Mutating a minibinder against nitrogen regulatory protein P-II

The target is nitrogen regulatory protein P-II. The site is a largely hydrophobic face of its beta sheet, together with the loops that border it.

Target sequence: MIRKRINPKEEKMKLLIVTVVEEFEKEILRLFKEAGIESYSGSDIDGYKNATSTLRTSSWFPSEKGGVESSMFFSFTEDGNIDALFKLIEAFNQNLDTNNPIKAVVVPIERSI

Starting binder, 68 residues: SEYAKMTFEETMAMLDAYADRAVEAVIQMFNDGEKEGKKIVMSPAEKQALKKRMLPGMAPAFKKKMSN

The predicted pose of the binder on its target:
Amino acid sequence: MIRKRINPKEEKMKLLIVTVVEEFEKEILRLFKEAGIESYSGSDIDGYKNATSTLRTSSWFPSEKGGVESSMFFSFTEDGNIDALFKLIEAFNQNLDTNNPIKAVVVPIERSI
Amino acid sequence: SEYAKMTFEETMAMLDAYADRAVEAVIQMFNDGEKEGKKIVMSPAEKQALKKRMLPGMAPAFKKKMSN
């Protein structure tokens, strides 16, 4: 297998942000691993869980009825991993019997000259 | 010749500005497909509170990538 060297000047990183109801926290972490996303921050997610009352105010991030709380995960990663994750998320959401889909958004890294 | 490395203060300032964009993206993500009367509208103080919750999660990965 020939491994192409990645030139750092050509590397494009984006911020992936994922929100998930607490019930599916283990599932999204499993999907991260399957998509090859191993560069994510867990420390603030832990503090986020411990201080969930702040992000648990559903007035900011409405969740489905039932008072289910959500978590937020962050990863700086490349398009290939993001594309793989989006396919996995889509497949997971299609099998849901609730209206609490995993949501994700991608924020490009700003370039400066 | 090694001036390309950023100071901690410069790194945090860049992350801070980038976090503002991330807050807006998250709000848009939740508002996608919602009716106008049900869209989330955050005050500057509410956005700052969300940003403060997001920053510690973003900072370790951001600094790791900048040092790579």

The binder lays two helices across this face. Helix 1 covers target residues L15, I17, T19, V105 and V107, while helix 2 runs from the target loop carrying W60 and F61 to target F74, F76 and S41. All structures and binding effects described here are computed predictions, however plausible, and none is measured. Each design makes one mutation in the template, meaning the best design so far, and is compared with it.

The first design, L50Y in helix 2, is predicted to bind better. The leucine rests against target F61, whereas the tyrosine lies against target L55 and W60. The binder also shifts: its F30 reaches target W60 and its A61 meets target S41 and F74, while its V26 leaves target F61. The benefit may come from the broader aromatic side chain, the new seating, or both. Y50 enters the template.

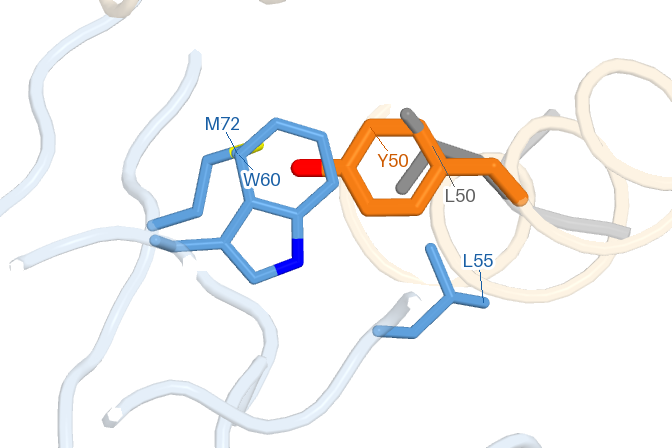
L50Y near target L55, W60 and M72, with the old binder overlaid on the new pose, the old side chain gray, the new one orange and target residues blue. Here and below, any dashes link polar atoms that lie close in one sampled model; only those that persist from model to model count as bonds in the text.

F8P, near the start of helix 1, also has a positive predicted effect. Neither residue keeps a contact with the target, but the pose moves and binder R53 comes to rest on target T57. Proline is often comfortable in the first turn of a helix, so the effect may work through the binder's own shape. P8 is carried forward.

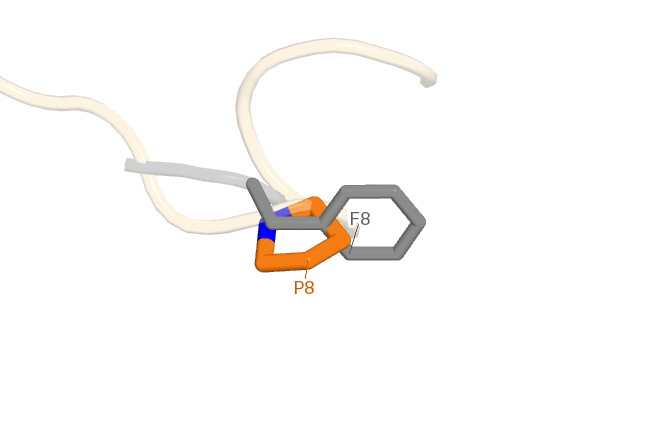
F8P, with no target residue close enough to be drawn.

With R53Y in helix 2, the design is far less likely to bind, by the model. The arginine lies against target T57 and W60 and forms hydrogen bonds to T57 and the backbone of S59. The tyrosine variant cannot be placed reliably on the target. Perhaps a rigid ring fits poorly beside this loop, where a flexible side chain can adapt. The template keeps R53.

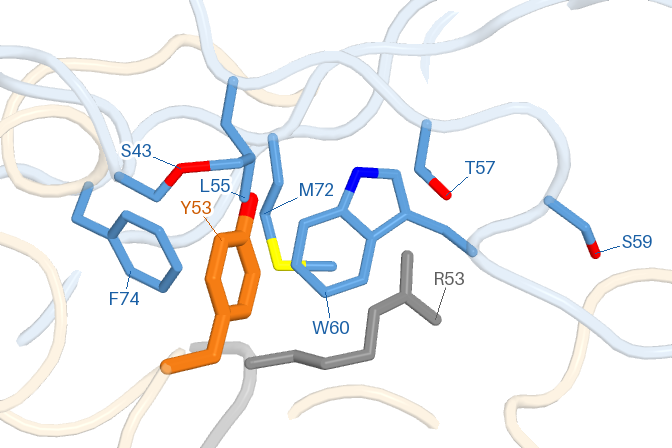
R53Y overlaid on the earlier pose, among target residues including T57, S59 and W60.

A22V in helix 1 is predicted to bind much worse. The alanine only grazes target L15, I17 and V107, which might suggest room for more, yet with valine the model finds no convincing binding mode. A side chain branched so close to the backbone may hold the helix off the sheet, and it is also less favorable for helix formation. A22 stays.

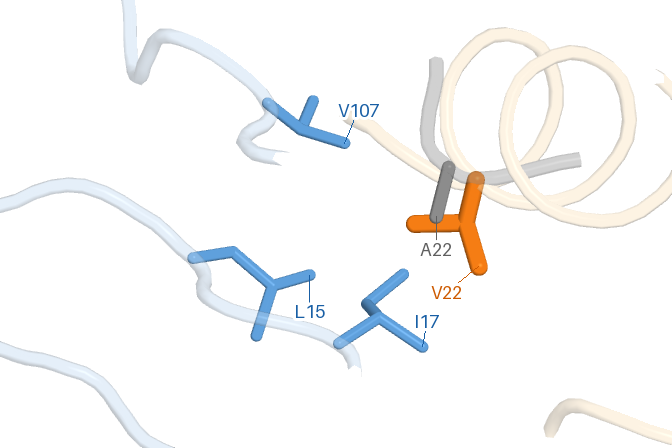
A22V facing target L15, I17 and V107.

One turn earlier in helix 1, Y18L is predicted to bind better. In the template the tyrosine contacts target F76 and I109, and leucine keeps both while adding target L15 and V107. Other parts of the binder close in too, with Y3 on target I109, the binder's own L15 on target F76, and F62 on target M13, although R53 leaves target T57. A smaller, wholly nonpolar side chain probably settles more snugly into this hydrophobic patch. L18 joins Y50 and P8 in the template.

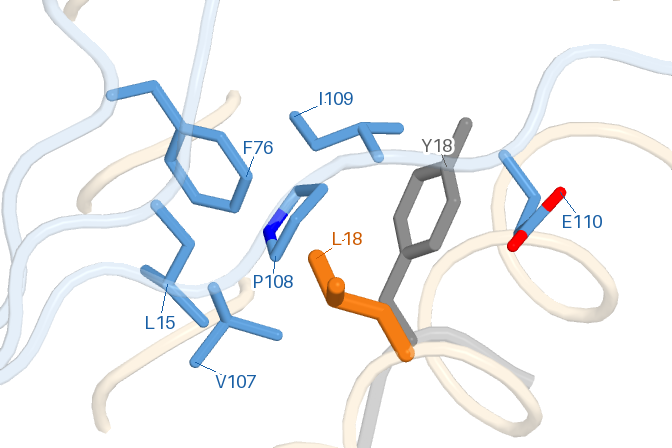
Y18L among target residues including L15, F76, V107 and I109.

Y50M leaves predicted binding about the same. The tyrosine leans on target W60 and forms a hydrogen bond to its backbone, while methionine contacts target F61 instead. That hydrogen bond therefore seems dispensable. The starting leucine also touched F61, so contacts alone do not explain why methionine matches tyrosine. The template retains Y50.

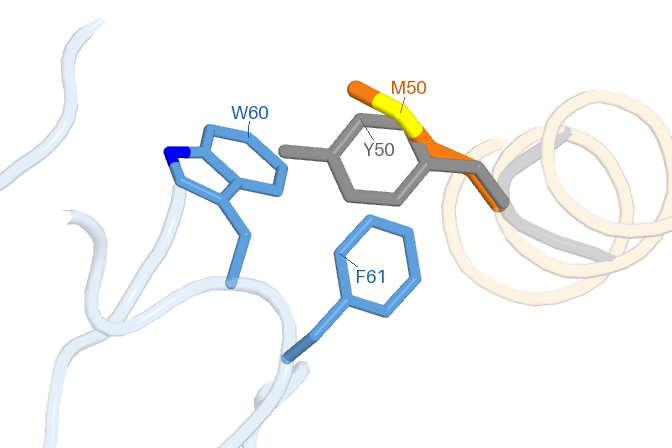
Y50M beside target W60 and F61.

For A25S in helix 1, the predicted effect is strongly negative. The alanine's methyl group sits on target V105, and the serine variant has no dependable pose. Serine is only slightly larger, so polarity is the likelier cause: a hydroxyl pressed against valine gives up water without gaining a partner. A25 is kept.

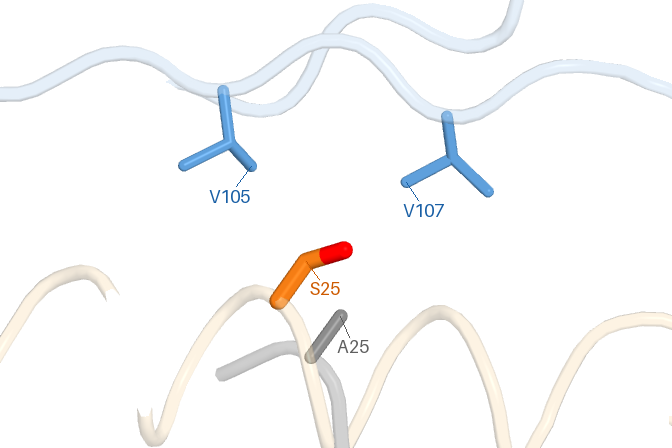
A25S opposite target V105 and V107.

G57A in helix 2 has a neutral predicted effect. The backbone hydrogen bond to target S41 survives, and the added methyl group touches target F74. There appears to be room for a small side chain, but the extra contact brings no clear advantage, and the glycine remains.

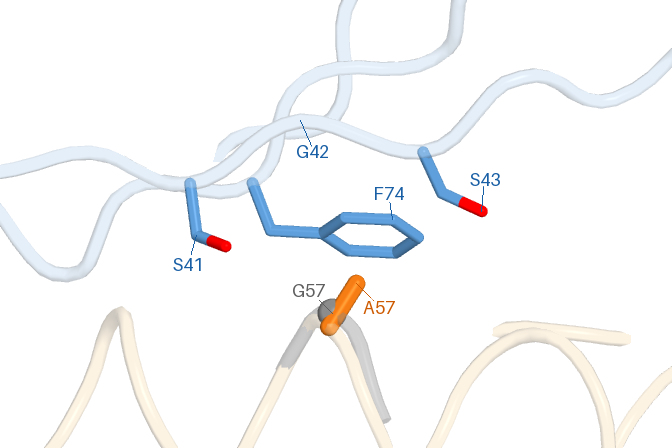
G57A with target S41, G42, S43 and F74.

The R53Q design is about as likely to bind as the template, by the model. In the current template the arginine rests on target W60, whereas glutamine only brushes target S43, I45 and G47. Neither the charge nor that contact seems essential, which suggests that the R53Y result owes more to adding the ring than to removing arginine. R53 stays.

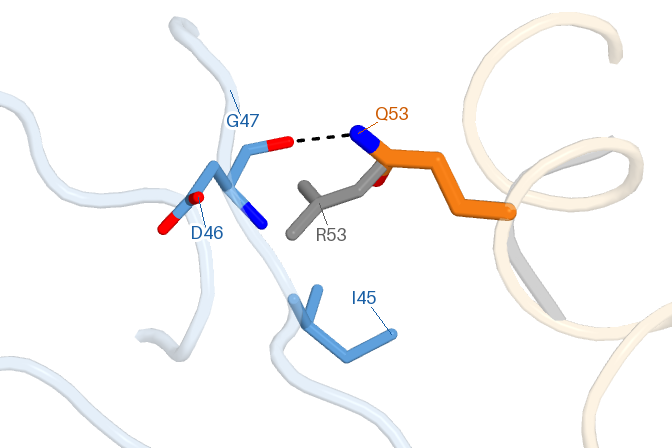
R53Q near target I45, D46 and G47.

At the binder's N-terminus, E2D makes little difference to predicted binding. The glutamate forms a salt bridge with target R111, and the aspartate, one carbon shorter, holds no lasting contact. Salt bridges at an interface's edge often contribute little because water competes for both charges, which may be the case here. The template is unchanged.

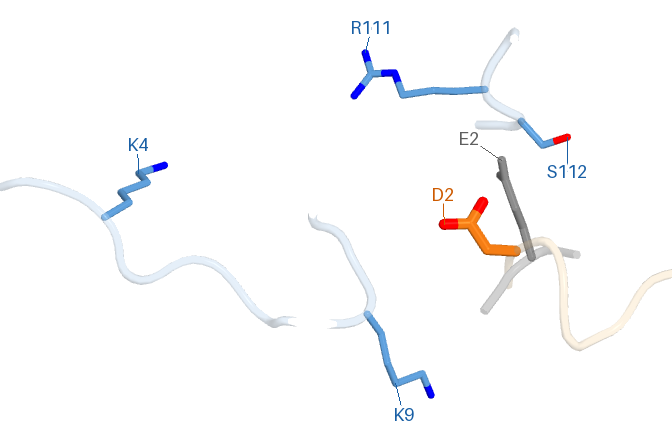
E2D with target K4, K9, R111 and S112.

I40L, in the loop between the binder's helices, is predicted to bind about equally well. The isoleucine has no persistent partner in the template, while leucine reaches target P62, and binder R53 gains a hydrogen bond to the backbone of target S59. These additions may be too peripheral to matter, and the mutation is not carried forward.

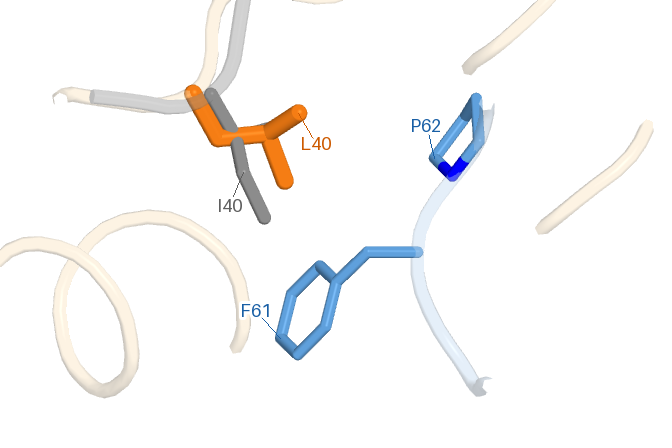
I40L beside target F61 and P62.

Late in helix 2, the predicted effect of K65R is neutral. Both side chains lie along target M13 and F76 and form a salt bridge with target E78, and arginine also touches target S39. Each offers a nonpolar stem with a positive tip, so they plausibly do the same job. K65 is retained.

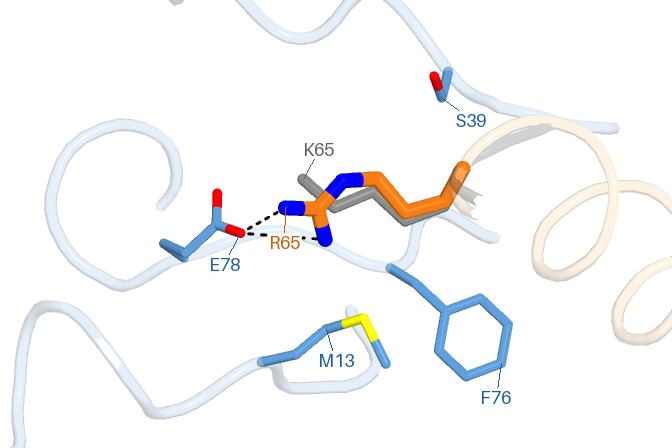
K65R among target M13, S39, F76 and E78.

N68D, at the binder's C-terminus, is predicted to bind neither better nor worse. Asparagine and aspartate both just skim target S39, so the new negative charge seems to have little to interact with. The template keeps N68.

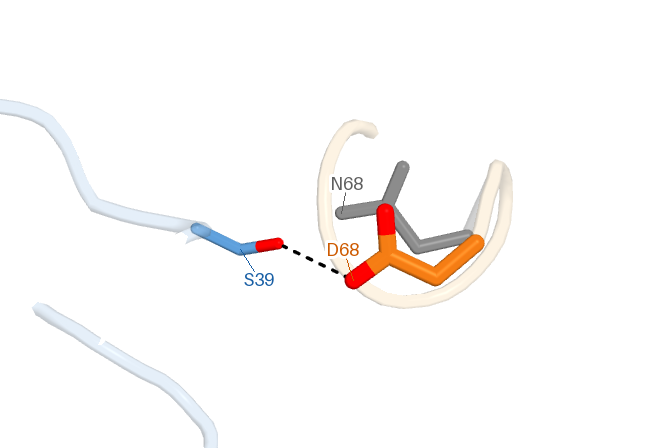
N68D next to target S39.

Y3F, in the N-terminal loop, leaves the modelled likelihood of binding essentially unchanged. Either ring lies against target M13 and I109, which suggests that the hydroxyl is unimportant. Binder R53 again picks up a hydrogen bond to the backbone of target S59, without evident benefit. Y3 remains.

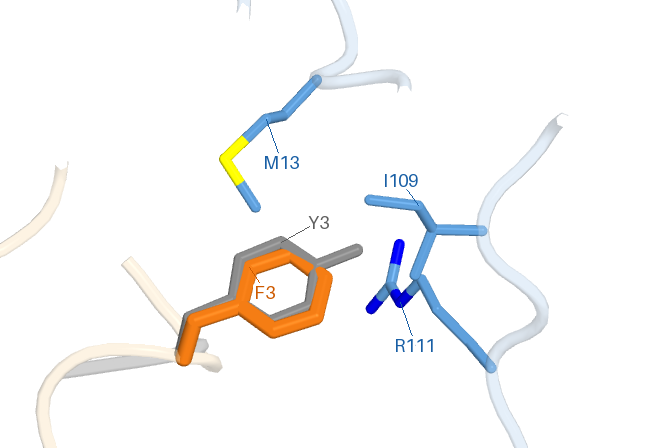
Y3F with target M13, I109 and R111.

With K64H in helix 2, predicted binding is about level with the template. The lysine donates a hydrogen bond to the backbone of target Y40, while histidine makes only glancing contact with target S39 and Y40. As at position 2, a polar contact at the rim appears expendable. The lysine stays.

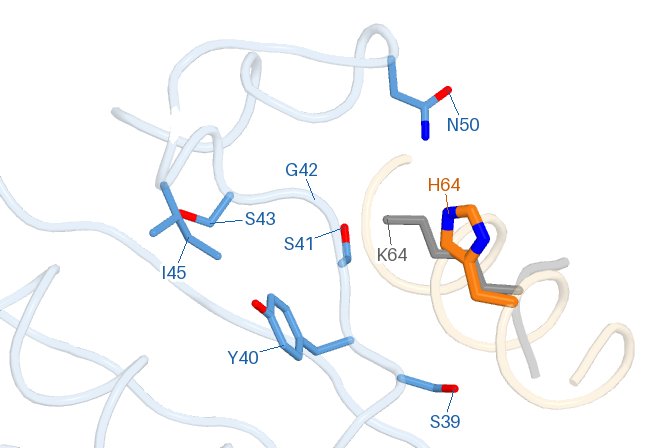
K64H near target residues including S39, Y40 and S41.

Y50H is predicted to bind much worse. The tyrosine's packing and hydrogen bond with target W60 disappear, and histidine finds no stable contact in their place. The pose shifts, and binder M66 loses target M13. Since leucine, methionine and tyrosine all engage target W60 or F61, histidine may be too polar to settle against this loop. Y50 is kept.

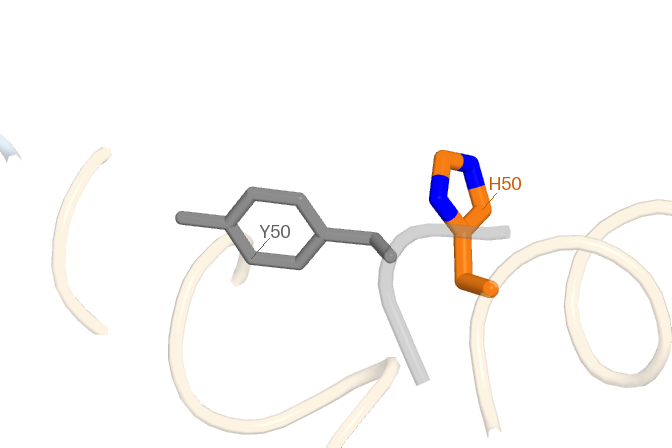
Y50H, with the old binder overlaid on the new pose and no target residue near enough to be drawn.

A22I has a large negative predicted effect. Isoleucine presses on target L15 and I17, which alanine hardly reaches, but the binder moves. Its Y3 and M14 gain target F76 and its R21 gains target V107, while L18 loses both of those partners and Y3 loses target I109. Together with A22V, this suggests that branched bulk here disturbs the seating of helix 1. The template retains A22.

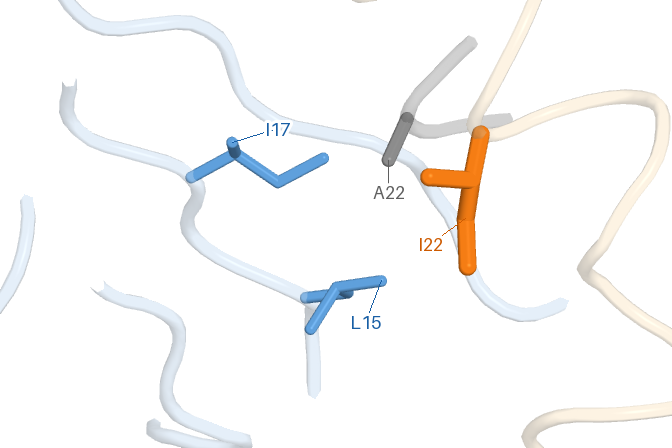
A22I facing target L15 and I17.

F30Y in helix 1 is predicted to bind about as well as the template. The ring stays on target F61, and the new hydroxyl forms a hydrogen bond to target S63. Binder K65 and N68 also gain contacts with target S39. The new hydrogen bonds may simply replace ones made with water, and F30 stays.

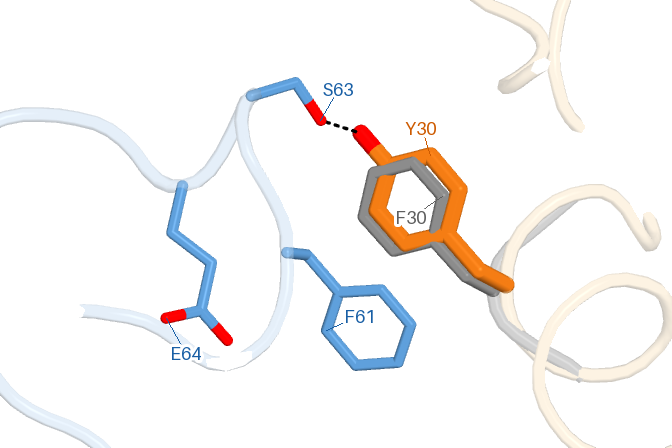
F30Y with target F61, S63 and E64.

The best design of the series combines F8P, Y18L and L50Y. It is predicted to bind far better than the starting binder, and its interface is modelled with confidence.

Final sequence: SEYAKMTPEETMAMLDALADRAVEAVIQMFNDGEKEGKKIVMSPAEKQAYKKRMLPGMAPAFKKKMSN

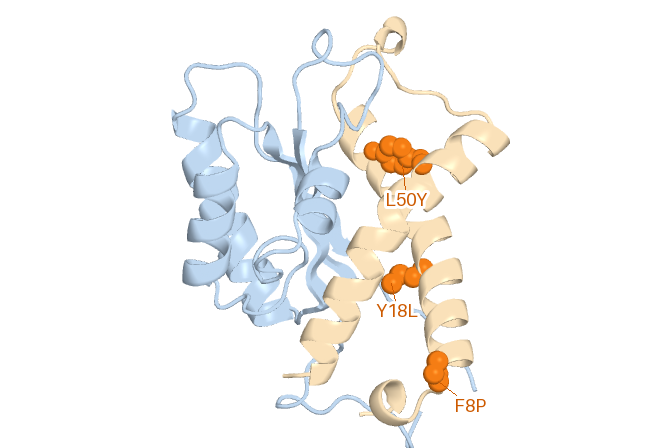
The whole final complex, with the target pale blue, the binder pale orange and the side chains that differ from the start as orange spheres.

The predictions favor a binder that covers the target's sheet with closely fitted nonpolar side chains. On helix 1, leucine is preferred to tyrosine at position 18, against target L15, F76, V107 and I109, and alanine is preferred at 22 and 25. Binder V26, M29, M54, M58, A61 and F62 form much of the remaining hydrophobic contact, although no mutation tests them. Position 50 does well with tyrosine or methionine against target W60 or F61, and proline is favored over phenylalanine at position 8, probably for indirect reasons.

The substitutions to avoid, by the model, are branched residues at binder position 22, serine at 25, histidine at 50 and tyrosine at 53. Around the rim, gaining or losing a single hydrogen bond or salt bridge changes little. What the predictions reward is a hydrophobic face that sits close to this target, with small side chains where helix 1 meets the sheet and larger, mostly nonpolar ones reaching the target's F76 patch and W60 loop.